The target was an SCP2 domain-containing protein from a Chloroflexota bacterium, possibly only one domain of a longer chain. SCP2 domains are best known as small folds that can hold lipids in a greasy interior. The binder was a minibinder of three helices.

Target sequence: MPTFETAEDMQDVLRAMAELIQADAALLQASKGKNLTISYEFPDLDVFFYTNFLDGSVEAGLDEWEDADIQLTMDSDIFDGMFTGRVNAAKAAMKGELAFSGNVASAMRLQGLMDDFKRLYLQAKG

Starting binder sequence: MAPISRRRRREILDRAERLVRRLMREYGVSENSVFAIALISYQQLEEVLDDLLERGLLTEEEAEEILREFEERFERVVREARAAQ

Predicted complex (target, then binder):
């Protein structure tokens, strides 16, 4: 049974996550002095998601975002696994379950945000 | 508070860089491999720095400086490894 049955099911969770990300005090503090754009594509459901850290502000949403520093492509179940702790992102990338494109040094900045993203994703799922 | 010694700082960064080079020899330097290696090596460096912070042997500012320098070293190592193919 797939984690998300429809695009709308995933989009509802991602909208909740985006609201949490934009309001989170820890992420707002972490965004100071940082410019990092991250885009996600989920081809199994044709869903998009982005999170952008723009020197003291954090923006997230479901629009397609072009030319992000970090561009990630994965099926929706891989995303759920990564942000619930079921799937290791590095292993997924080595197995081809996650495709990365973009600035390599930026990937390290994403690693520093992973615990916050996991916390907020779990809250968004309820 | 006394700053971390220049020698200890260098040793931390050199060890982190050796891990990166070892992983690149094992897994290659495709975009996905380099992404995975970045996540692994950064997490391991963070664990070392967190231990030093907890023991009072490093400040938050010094830890951020070390992480920033590691990012620069990582880019250089990737560039070197790809050029050698």
């Amino acid at each position: 049974m797939p984690t998300f049955e429809t695009a709308e099911d995933m989009q509802d969770v991602l909208r909740a996550m985006a609201e949490l990300i934009q309001a989170d005090a820890a992420l707002l503090q972490a965004s100071k002095g940082k410019n990092l754009t991250i885009s996600y594509e989920f081809p199994d459901l044709d869903v998009f998601f982005y999170t952008n850290f723009l020197d003291g502000s954090v923006e997230a949403g479901l629009d397609e975002w072009e030319d992000a520093d970090i561009q990630l492509t994965m099926d929706s179940d891989i995303f759920d696994g990564m942000f619930t702790g079921r799937v290791n992102a590095a292993k997924a990338a080595m197995k081809g379950e996650l495709a990365f494109s973009g600035n390599v040094a930026s990937a390290m900045r994403l690693q520093g945000l992973m615990d916050d993203f996991k916390r907020l994703y779990l809250q968004a799922k309820g | 508070m006394a700053p971390i010694s220049r020698r200890r700082r260098r040793e931390i960064l050199d060890r982190a860089e050796r891990l990166v080079r070892r992983l690149m020899r094992e897994y290659g330097v495709s975009e996905n491999s380099v992404f995975a290696i970045a996540l692994i090596s950064y997490q391991q460096l963070e664990e070392v720095l967190d231990d030093l912070l907890e023991r009072g042997l490093l400040t938050e500012e010094e830890a951020e400086e070390i992480l920033r320098e590691f990012e620069e070293r990582f880019e250089r190592v990737v560039r070197e490894a790809r050029a050698a193919q």

Everything reported here, the structures and the binding outcomes alike, was computed by a predictive model and not measured at the bench.

The site lay mainly on two stretches of target helix. One carried A89, A90, A93 and M94; the other ran from V104 through A107, M108, R109, L110 and Q111 to D115. Between them, L98, A99, F100, G102 and N103 formed a strand and loops, and L72 came in from a neighboring strand. The surface was therefore mostly apolar and rich in small alanines, with a positive charge at R109, a negative one at D115, and backbone groups open to hydrogen bonding around A93, L98 and F100.

In the starting model, binder helix 2 supplied most of the interface. F35 sat among L72, A93, L98, F100, A107 and L110, while the side chain of N32 hydrogen-bonded to the backbone of A93, L98 and F100. A36, L39 and I40 lay along the A89 to M94 helix, V34 touched V104, and A38, Y42 and Q43 reached M108 or Q111. On binder helix 3, F70 and F74 met M108, E71 formed a salt bridge with R109, and E75 rested against A105. From helix 1, Y27 touched M94. This starting design was the first parent sequence, the one against which changes were compared.

The first mutant combined F70K and E71R, both on binder helix 3. With the parent sequence as the baseline, the pair was predicted to lower affinity for the target by a large margin, and the parent was kept. F70 had lain against M108 and E71 had paired with R109; in the mutant neither new residue could be placed reliably. A likely reason is charge: lysine replaced an aromatic ring beside a greasy methionine, and arginine put a positive charge where an acid had faced the target's own arginine.

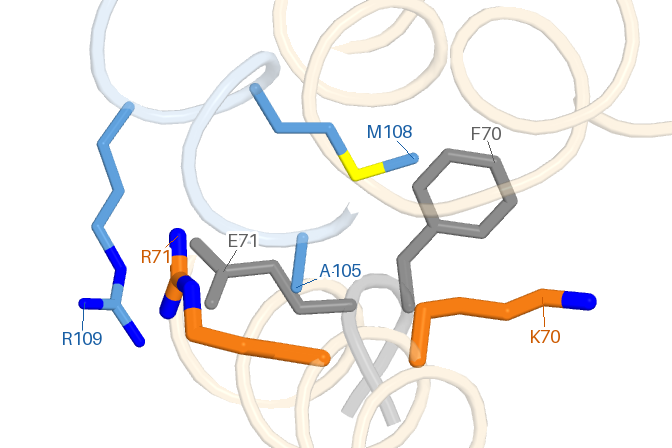
F70K and E71R on the binder, with old side chains in gray, new ones in orange, and target residues A105, M108 and R109 in blue. Each close-up shows one of several predicted models, with close polar atoms joined by dashes; the description keeps to bonds found in a majority of the models.

The next mutant carried F35W and A38F on binder helix 2. It was predicted to be a worse binder, so the parent sequence stayed as it was. W35 kept A93, L98, F100, A107 and L110 but lost L72, and F38 added Q111 to the M108 contact that A38 already had. Elsewhere the exchange was mixed: E31 gained a hydrogen bond to the backbone of G102, while V34 lost V104, and Y42 and F70 both lost M108. The added bulk of the two larger rings may have disturbed these neighbors, though the pair cannot be separated.

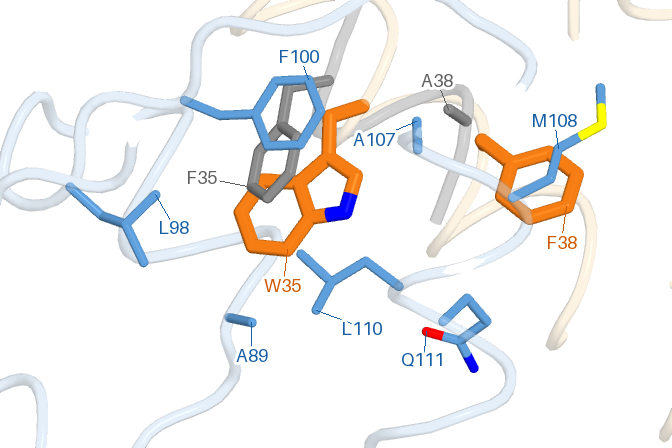
F35W and A38F on the binder, near target residues A89, L98, F100, A107, M108, L110 and Q111.

A triple mutant followed, with A36F on helix 2 and E71W and E75Y on helix 3. On a quick pass it seemed binding-neutral in the prediction, and the parent was retained. The binder adopted a different pose, so contacts could not be compared one for one. F36 moved from the neighborhood of A90 and M94 to A107, L110, Q111 and M114. W71 met M94 instead of M108 and R109, and the side chain of Y75 hydrogen-bonded to the backbone of A90 and K91. Large aromatic side chains may have found enough apolar surface in the new arrangement to offset the lost salt bridge.

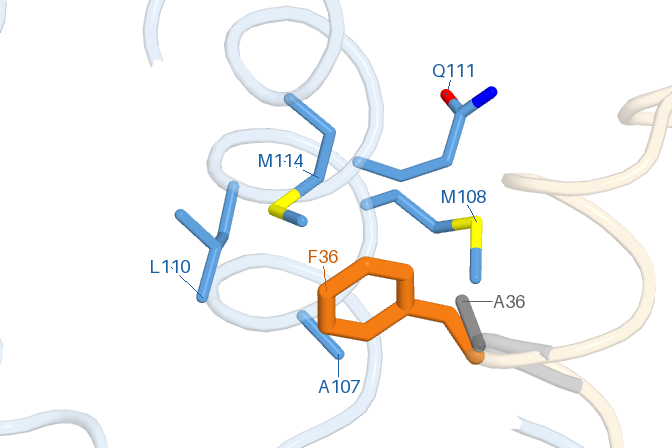
A36F on the binder, near target residues A107, M108, L110, Q111 and M114.

L39F and E75L were then changed together, and this mutant was predicted to be a worse binder; the parent sequence did not move. L39 had touched A89, A90 and Q111. F39 held on to A89 and Q111, lost A90, and reached L110 and M114. On helix 3, L75 lay against V104 where E75 had lain against A105. Phenylalanine's greater size may have been a poor match for the surface that leucine had covered, but the loss of the acid at 75 could equally have contributed.

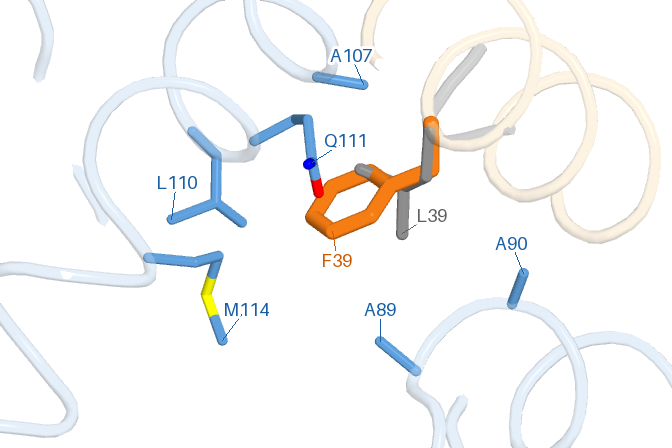
L39F on the binder, near target residues A89, A90, A107, L110, Q111 and M114.

The next mutant made three conservative-looking changes, Y27F, E31D and A36V. The comment attached to it was that it seemed to hurt binding, again as a prediction, and the parent was kept. The pose shifted: F27 touched M108 instead of M94, and V36 met A107, M108 and Q111 instead of A90 and M94. E31 had only grazed F100, S101 and G102, and D31 made no lasting contact. A38, I40 and E71 each lost a partner as well. The extra bulk of valine at 36 may have helped to push the helix from its earlier seat, but the three changes arrived together.

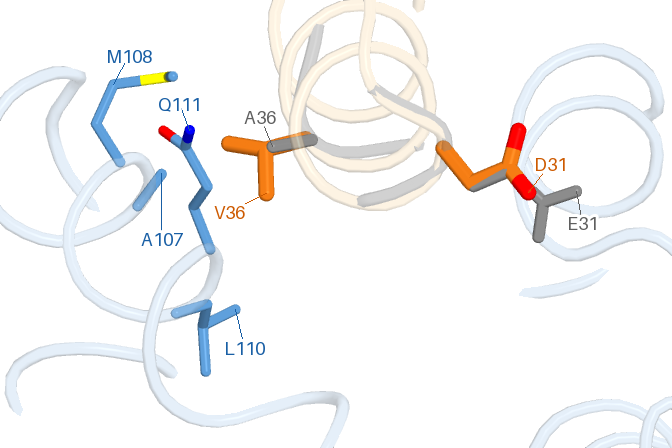
E31D and A36V on the binder, near target residues A107, M108, L110 and Q111.

E31L and Y42F came next, both on helix 2. Against the parent sequence, the pair was predicted to lower affinity, and it was not carried forward. L31 made only slight contact with F100 and V104, much as E31 had made only slight contact with its own neighbors. F42 kept both M108 and Q111. The visible losses were elsewhere, at A38 with M108 and F74 with V104. Y42F removed a polar hydroxyl near Q111, which may have mattered, but the contacts do not clearly explain the result.

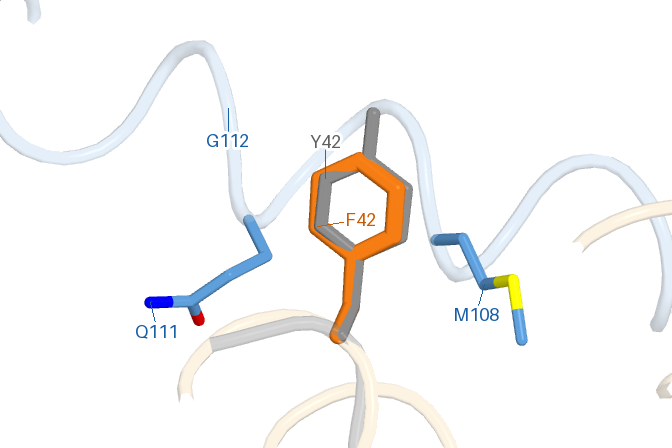
Y42F on the binder, near target residues M108, Q111 and G112.

L39W and S41F put two large aromatics on helix 2. A quick pass suggested that they hurt binding severely, by prediction, and the parent remained. Contacts alone would not have foretold this: W39 kept A89, A90 and Q111 and added L110 and M114. F41, however, made no steady contact with the target, where S41 had lightly touched M108, and F35 exchanged L72 for A89. Size is the plainest suspect, since both residues were far bulkier than those they replaced.

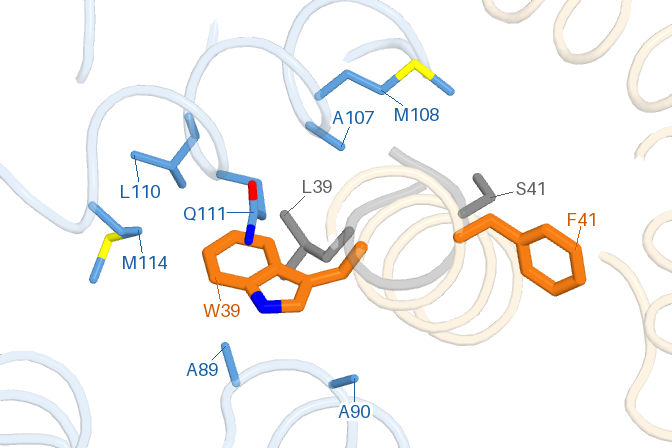
L39W and S41F on the binder, near target residues A89, A90, A107, M108, L110, Q111 and M114.

The following mutant went the other way in size, with E31D and L39V. It was predicted to be a better binder, and both changes were carried into a new parent sequence. V39 kept all the partners of L39, namely A89, A90 and Q111, with a smaller side chain. D31 settled against F100, A38 gained A107, and Y42 gained G112. There were costs: F35 lost A107, and E46 came near D115, a pairing of like charges. A compact apolar residue at 39 may have suited this alanine-rich surface, a reading that agrees with the poorer results of the two aromatics tried there. E31D had also been part of an earlier, weaker mutant, so its own share is unclear.

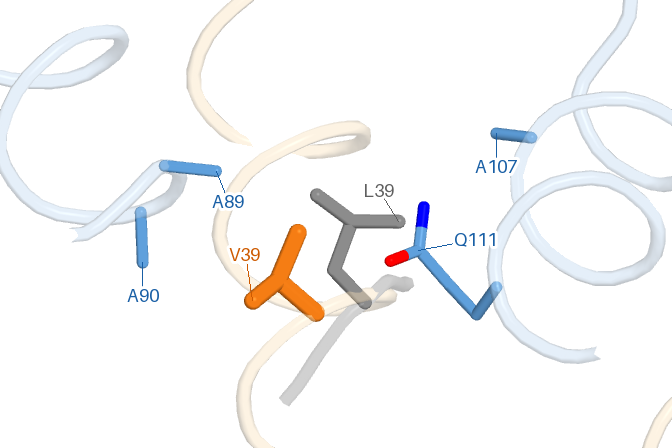
L39V on the binder, near target residues A89, A90, A107 and Q111.

To this new parent were added I12A, Q43D and L53I. The mutant was predicted to be a worse binder, and none of the three was kept. Only position 43 met the target: Q43 had made no steady contact, and D43 formed a hydrogen bond to Q111. Neither I12 nor L53 touched the target before or after the change, and F35 lost L72. The gained hydrogen bond does not explain the decline. The shortening of I12 to alanine may have weakened the binder's own packing, but the contacts cannot show this.

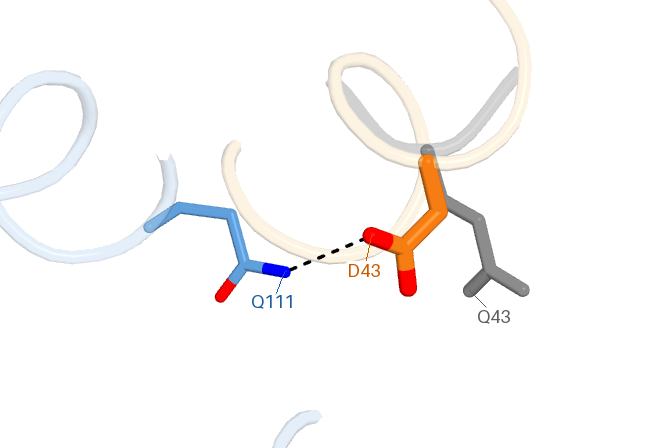
Q43D on the binder, near target residue Q111.

A38G, F70L and F74L trimmed three side chains at once. The comment attached to this mutant was that it seemed to help binding, as modelled, and all three changes passed into the parent sequence. L70 kept its contact with M108. G38 and L74 made only light contact with the residues their predecessors had touched, V104 and M108 among them. In return, N32 gained A93, V34 gained N103 and F35 gained A89, although D31 lost F100 and V39 lost A89. Less bulk around V104 and M108 may have let the rest of the interface settle better, but no single change can claim the gain.

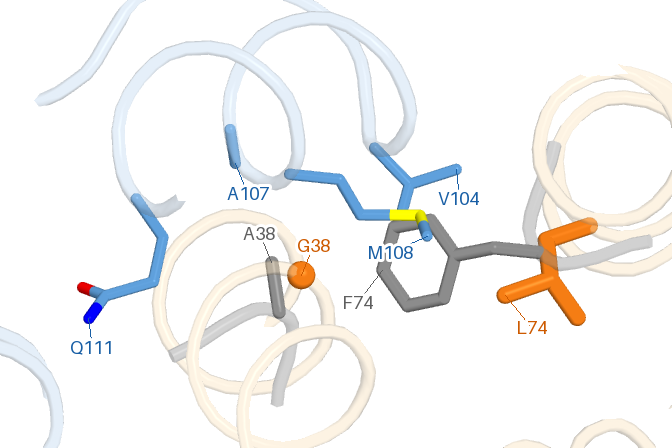
A38G and F74L on the binder, near target residues V104, A107, M108 and Q111.

N32I, S33E and I40M were tested next on helix 2. With the parent sequence as the baseline, they were predicted to lower affinity greatly, and the parent was left unchanged. None of the new residues could be positioned with any assurance. In the parent, the N32 side chain had hydrogen-bonded to the backbone of A93, L98 and F100, S33 had lain close to M94, and I40 had rested on A90. Isoleucine cannot form such hydrogen bonds, which is a probable part of the failure; S33E also brought a charge close to an apolar methionine.

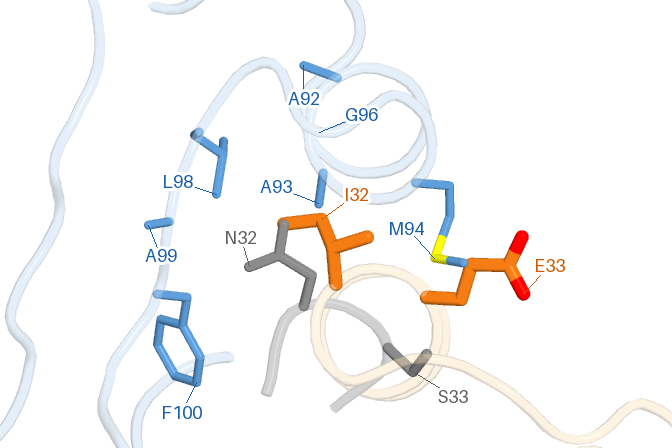
N32I and S33E on the binder, near target residues A92, A93, M94, G96, L98, A99 and F100.

A36W and G38I enlarged two small positions on helix 2. On a quick pass the mutant seemed to hurt binding badly, again only in the model, and neither change was kept. The parent's A36 had touched A90 and M94, and G38 had lain lightly beside V104, A107 and M108. With tryptophan and isoleucine in their places, no trustworthy arrangement emerged. Crowding is the simplest inference. It need not apply equally to both positions, because A36F had earlier been tolerated alongside other changes, in a different pose.

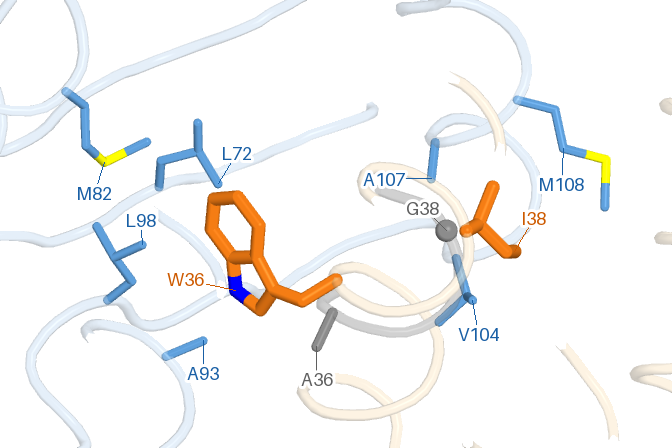
A36W and G38I on the binder, near target residues L72, M82, A93, L98, V104, A107 and M108.

V34L, V39A and E71Y formed another triple mutant. It was predicted to be a much worse binder, and the parent stood. L34 lost N103 and only skimmed V104 and A107, while A39 lost A90 and kept Q111. Y71 still lay against A105, M108 and R109 but could no longer form the salt bridge to R109. E75, itself unchanged, lost V104 and A105, including its hydrogen bond to the backbone of A105. Loss of the acid facing R109 is a reasonable partial explanation, with the changes at 34 and 39 perhaps adding to it.

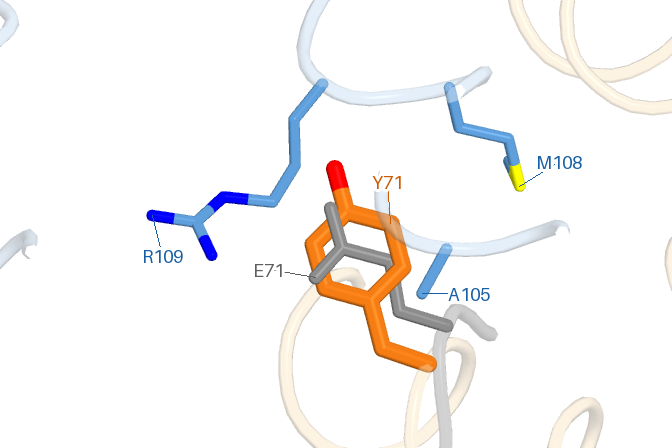
E71Y on the binder, near target residues A105, M108 and R109.

G38Y and Y42F were then combined. The comment attached to them was that they seemed to hurt binding by a wide margin, as predicted, and the parent sequence was unchanged. G38 had made light contact with V104, A107 and M108, and Y42 had lain against M108, Q111 and G112; neither replacement could be located dependably. A bulky tyrosine where glycine had been is the likelier source of trouble, given that isoleucine at 38 had also appeared in a failed pair. Y42F may have added to the damage.

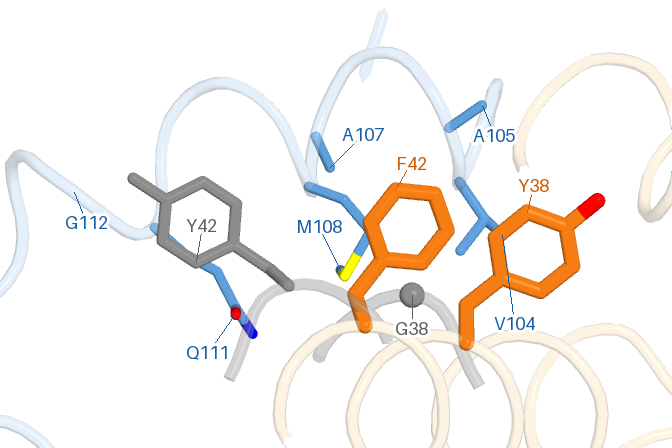
G38Y and Y42F on the binder, near target residues V104, A105, A107, M108, Q111 and G112.

The next mutant joined D31E, A36S and L74K. Relative to the parent sequence it was predicted to lower affinity by a large amount, and it was set aside. D31 had only brushed F100, A36 had touched A90 and M94, and L74 had lain lightly near V104 and M108. None of the three new side chains had a reliable position. L74K placed a positive charge beside two apolar target residues, a plausible cause, while A36S added a polar group next to A90 and M94. The effects could not be told apart.

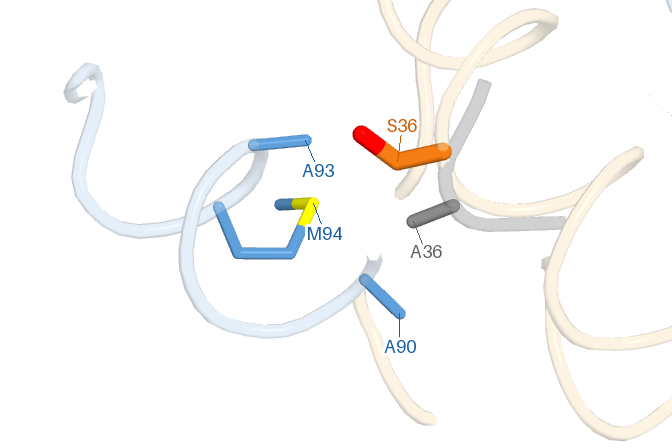
A36S on the binder, near target residues A90, A93 and M94.

N32Y and I40H again altered the helix 2 face. This mutant was predicted to be a far worse binder, and the parent was retained. Y32 lay against A93 and G96 but had lost L98 and, with it, every hydrogen bond that N32 had made to the backbone of A93, L98 and F100. H40 only grazed A90, where I40 had made firm contact. The missing hydrogen bonds offer the clearest explanation, and they agree with the earlier result for N32I, though both mutants also altered I40.

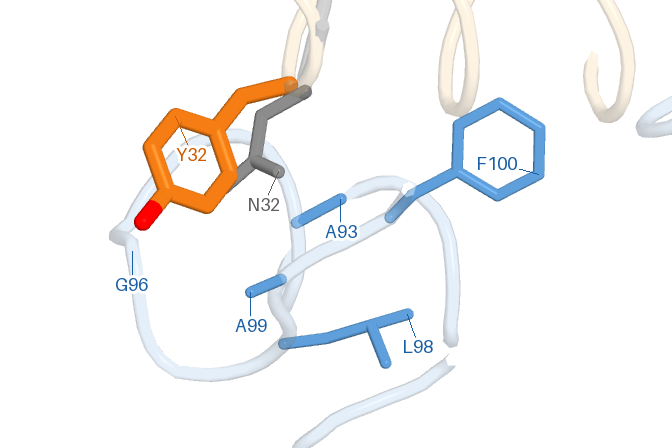
N32Y on the binder, near target residues A93, G96, L98, A99 and F100.

S33G, F35Y and V78A were changed together. A quick pass suggested a large loss of binding, in prediction, and the parent was kept. G33 still lay lightly beside M94. Y35 kept A89, L98 and F100, gained A107 and L110, and lost L72 and A93. A78 lost the contact that V78 had made with V104, and Q43, E71 and E75 each lost a partner too. A hydroxyl brought into the apolar surroundings of F35 may have been unwelcome, and the smaller side chain at 78 gave up apolar contact.

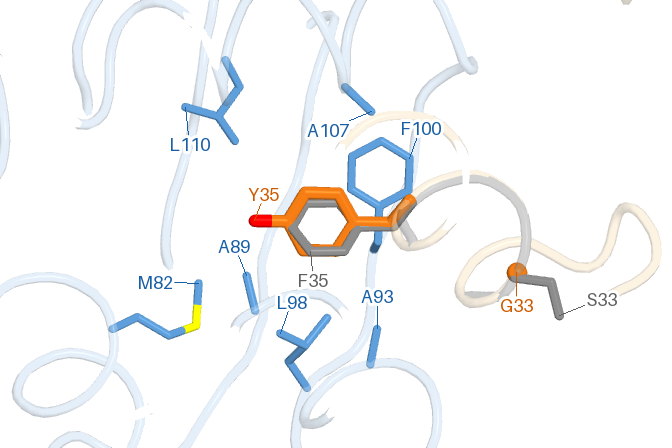
S33G and F35Y on the binder, near target residues M82, A89, A93, L98, F100, A107 and L110.

The next mutant paired V20G, on helix 1, with a second use of Q43D. It was predicted to be a better binder, and both changes entered the parent sequence. D43 kept the contact of Q43 with Q111 and added a hydrogen bond to it, while E75 lost its hydrogen bond to N103. Position 20 touched nothing on the target before or after. The new polar link to Q111 may have helped, but Q43D had made the same hydrogen bond in an earlier, weaker mutant, so the bond alone does not guarantee a gain. How V20G contributed is not visible in the contacts.

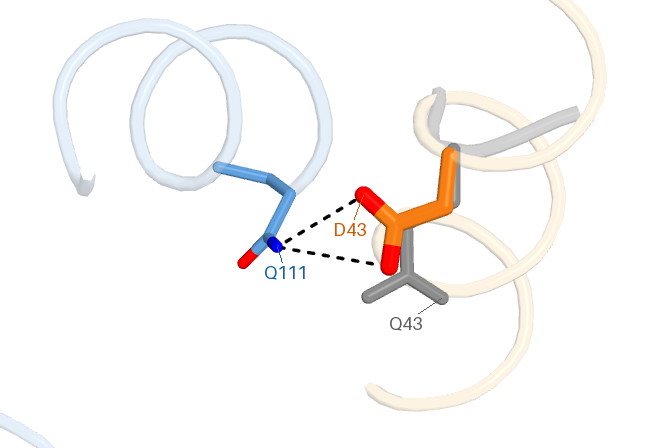
Q43D on the binder, near target residue Q111.

The last mutant combined V34G, Y42E and E75F. The comment attached to it was that it seemed to hurt binding strongly, once more as a prediction, and the parent sequence was kept. V34 had touched N103 and V104, Y42 had touched M108, Q111 and G112, and the side chain of E75 had hydrogen-bonded to the backbone of V104 and A105. No dependable position was found for any replacement. Phenylalanine cannot make the hydrogen bonds of E75, and glycine has no side chain to cover V104, so several losses probably coincided.

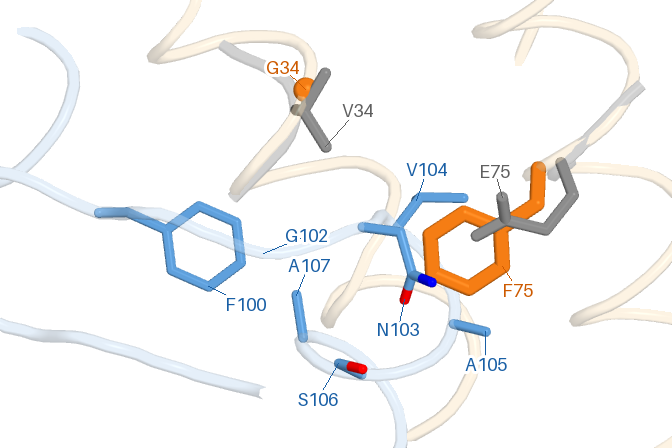
V34G and E75F on the binder, near target residues F100, G102, N103, V104, A105, S106 and A107.

The best design overall was therefore the parent sequence carrying V20G, E31D, A38G, L39V, Q43D, F70L and F74L. It was predicted to be a far better binder than the starting design, with a confidently modelled interface.

Final binder sequence: MAPISRRRRREILDRAERLGRRLMREYGVSDNSVFAIGVISYDQLEEVLDDLLERGLLTEEEAEEILRELEERLERVVREARAAQ

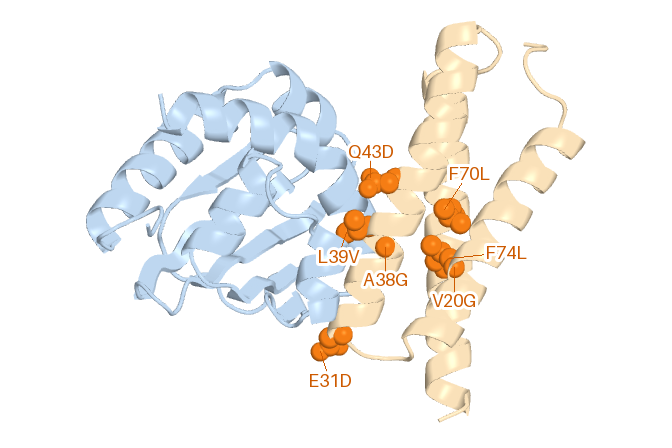
The whole final complex, with the target in pale blue, the binder in pale orange, and the side chains that differ from the start shown as orange spheres.

Taken together, the predictions favored a binder that met this target with a compact, mostly apolar helix 2, fixed by a few well-placed polar groups. Position 32 called for asparagine, whose side chain reached the backbone of A93, L98 and F100; both replacements lacked those bonds and fell far behind, though always in company with other changes. Position 35 favored phenylalanine among A89, A93, L98 and F100, since neither tryptophan nor tyrosine served as well in the combinations tried. Valine at 34 and isoleucine at 40 were also best left alone, on the same mixed evidence.

Small size mattered most clearly at 38, where glycine belonged to an improved design and phenylalanine, isoleucine and tyrosine all belonged to poorer ones. At 39, valine looked like a useful middle size: phenylalanine and tryptophan accompanied losses, and so did alanine. Alanine at 36 was the safest choice, although phenylalanine was tolerated once in another pose. Tyrosine at 42 outlasted phenylalanine and glutamate, and aspartate at 43 could bond to Q111 but appeared in both a better and a worse mutant.

On helix 3, the predictions favored leucine at 70 and 74 near V104 and M108, and warned against lysine there. They favored glutamate at 71, facing R109, and at 75, bonding to the backbone of V104 and A105; the aromatic pair that replaced both without loss did so only in a different pose. Valine at 78 gave useful cover to V104. The main things to avoid were positive charge near R109 and M108, bulk at 38, and the loss of the hydrogen bonds made by N32. Because most changes were tested in groups, these remain preferences of the model, best examined next as single changes.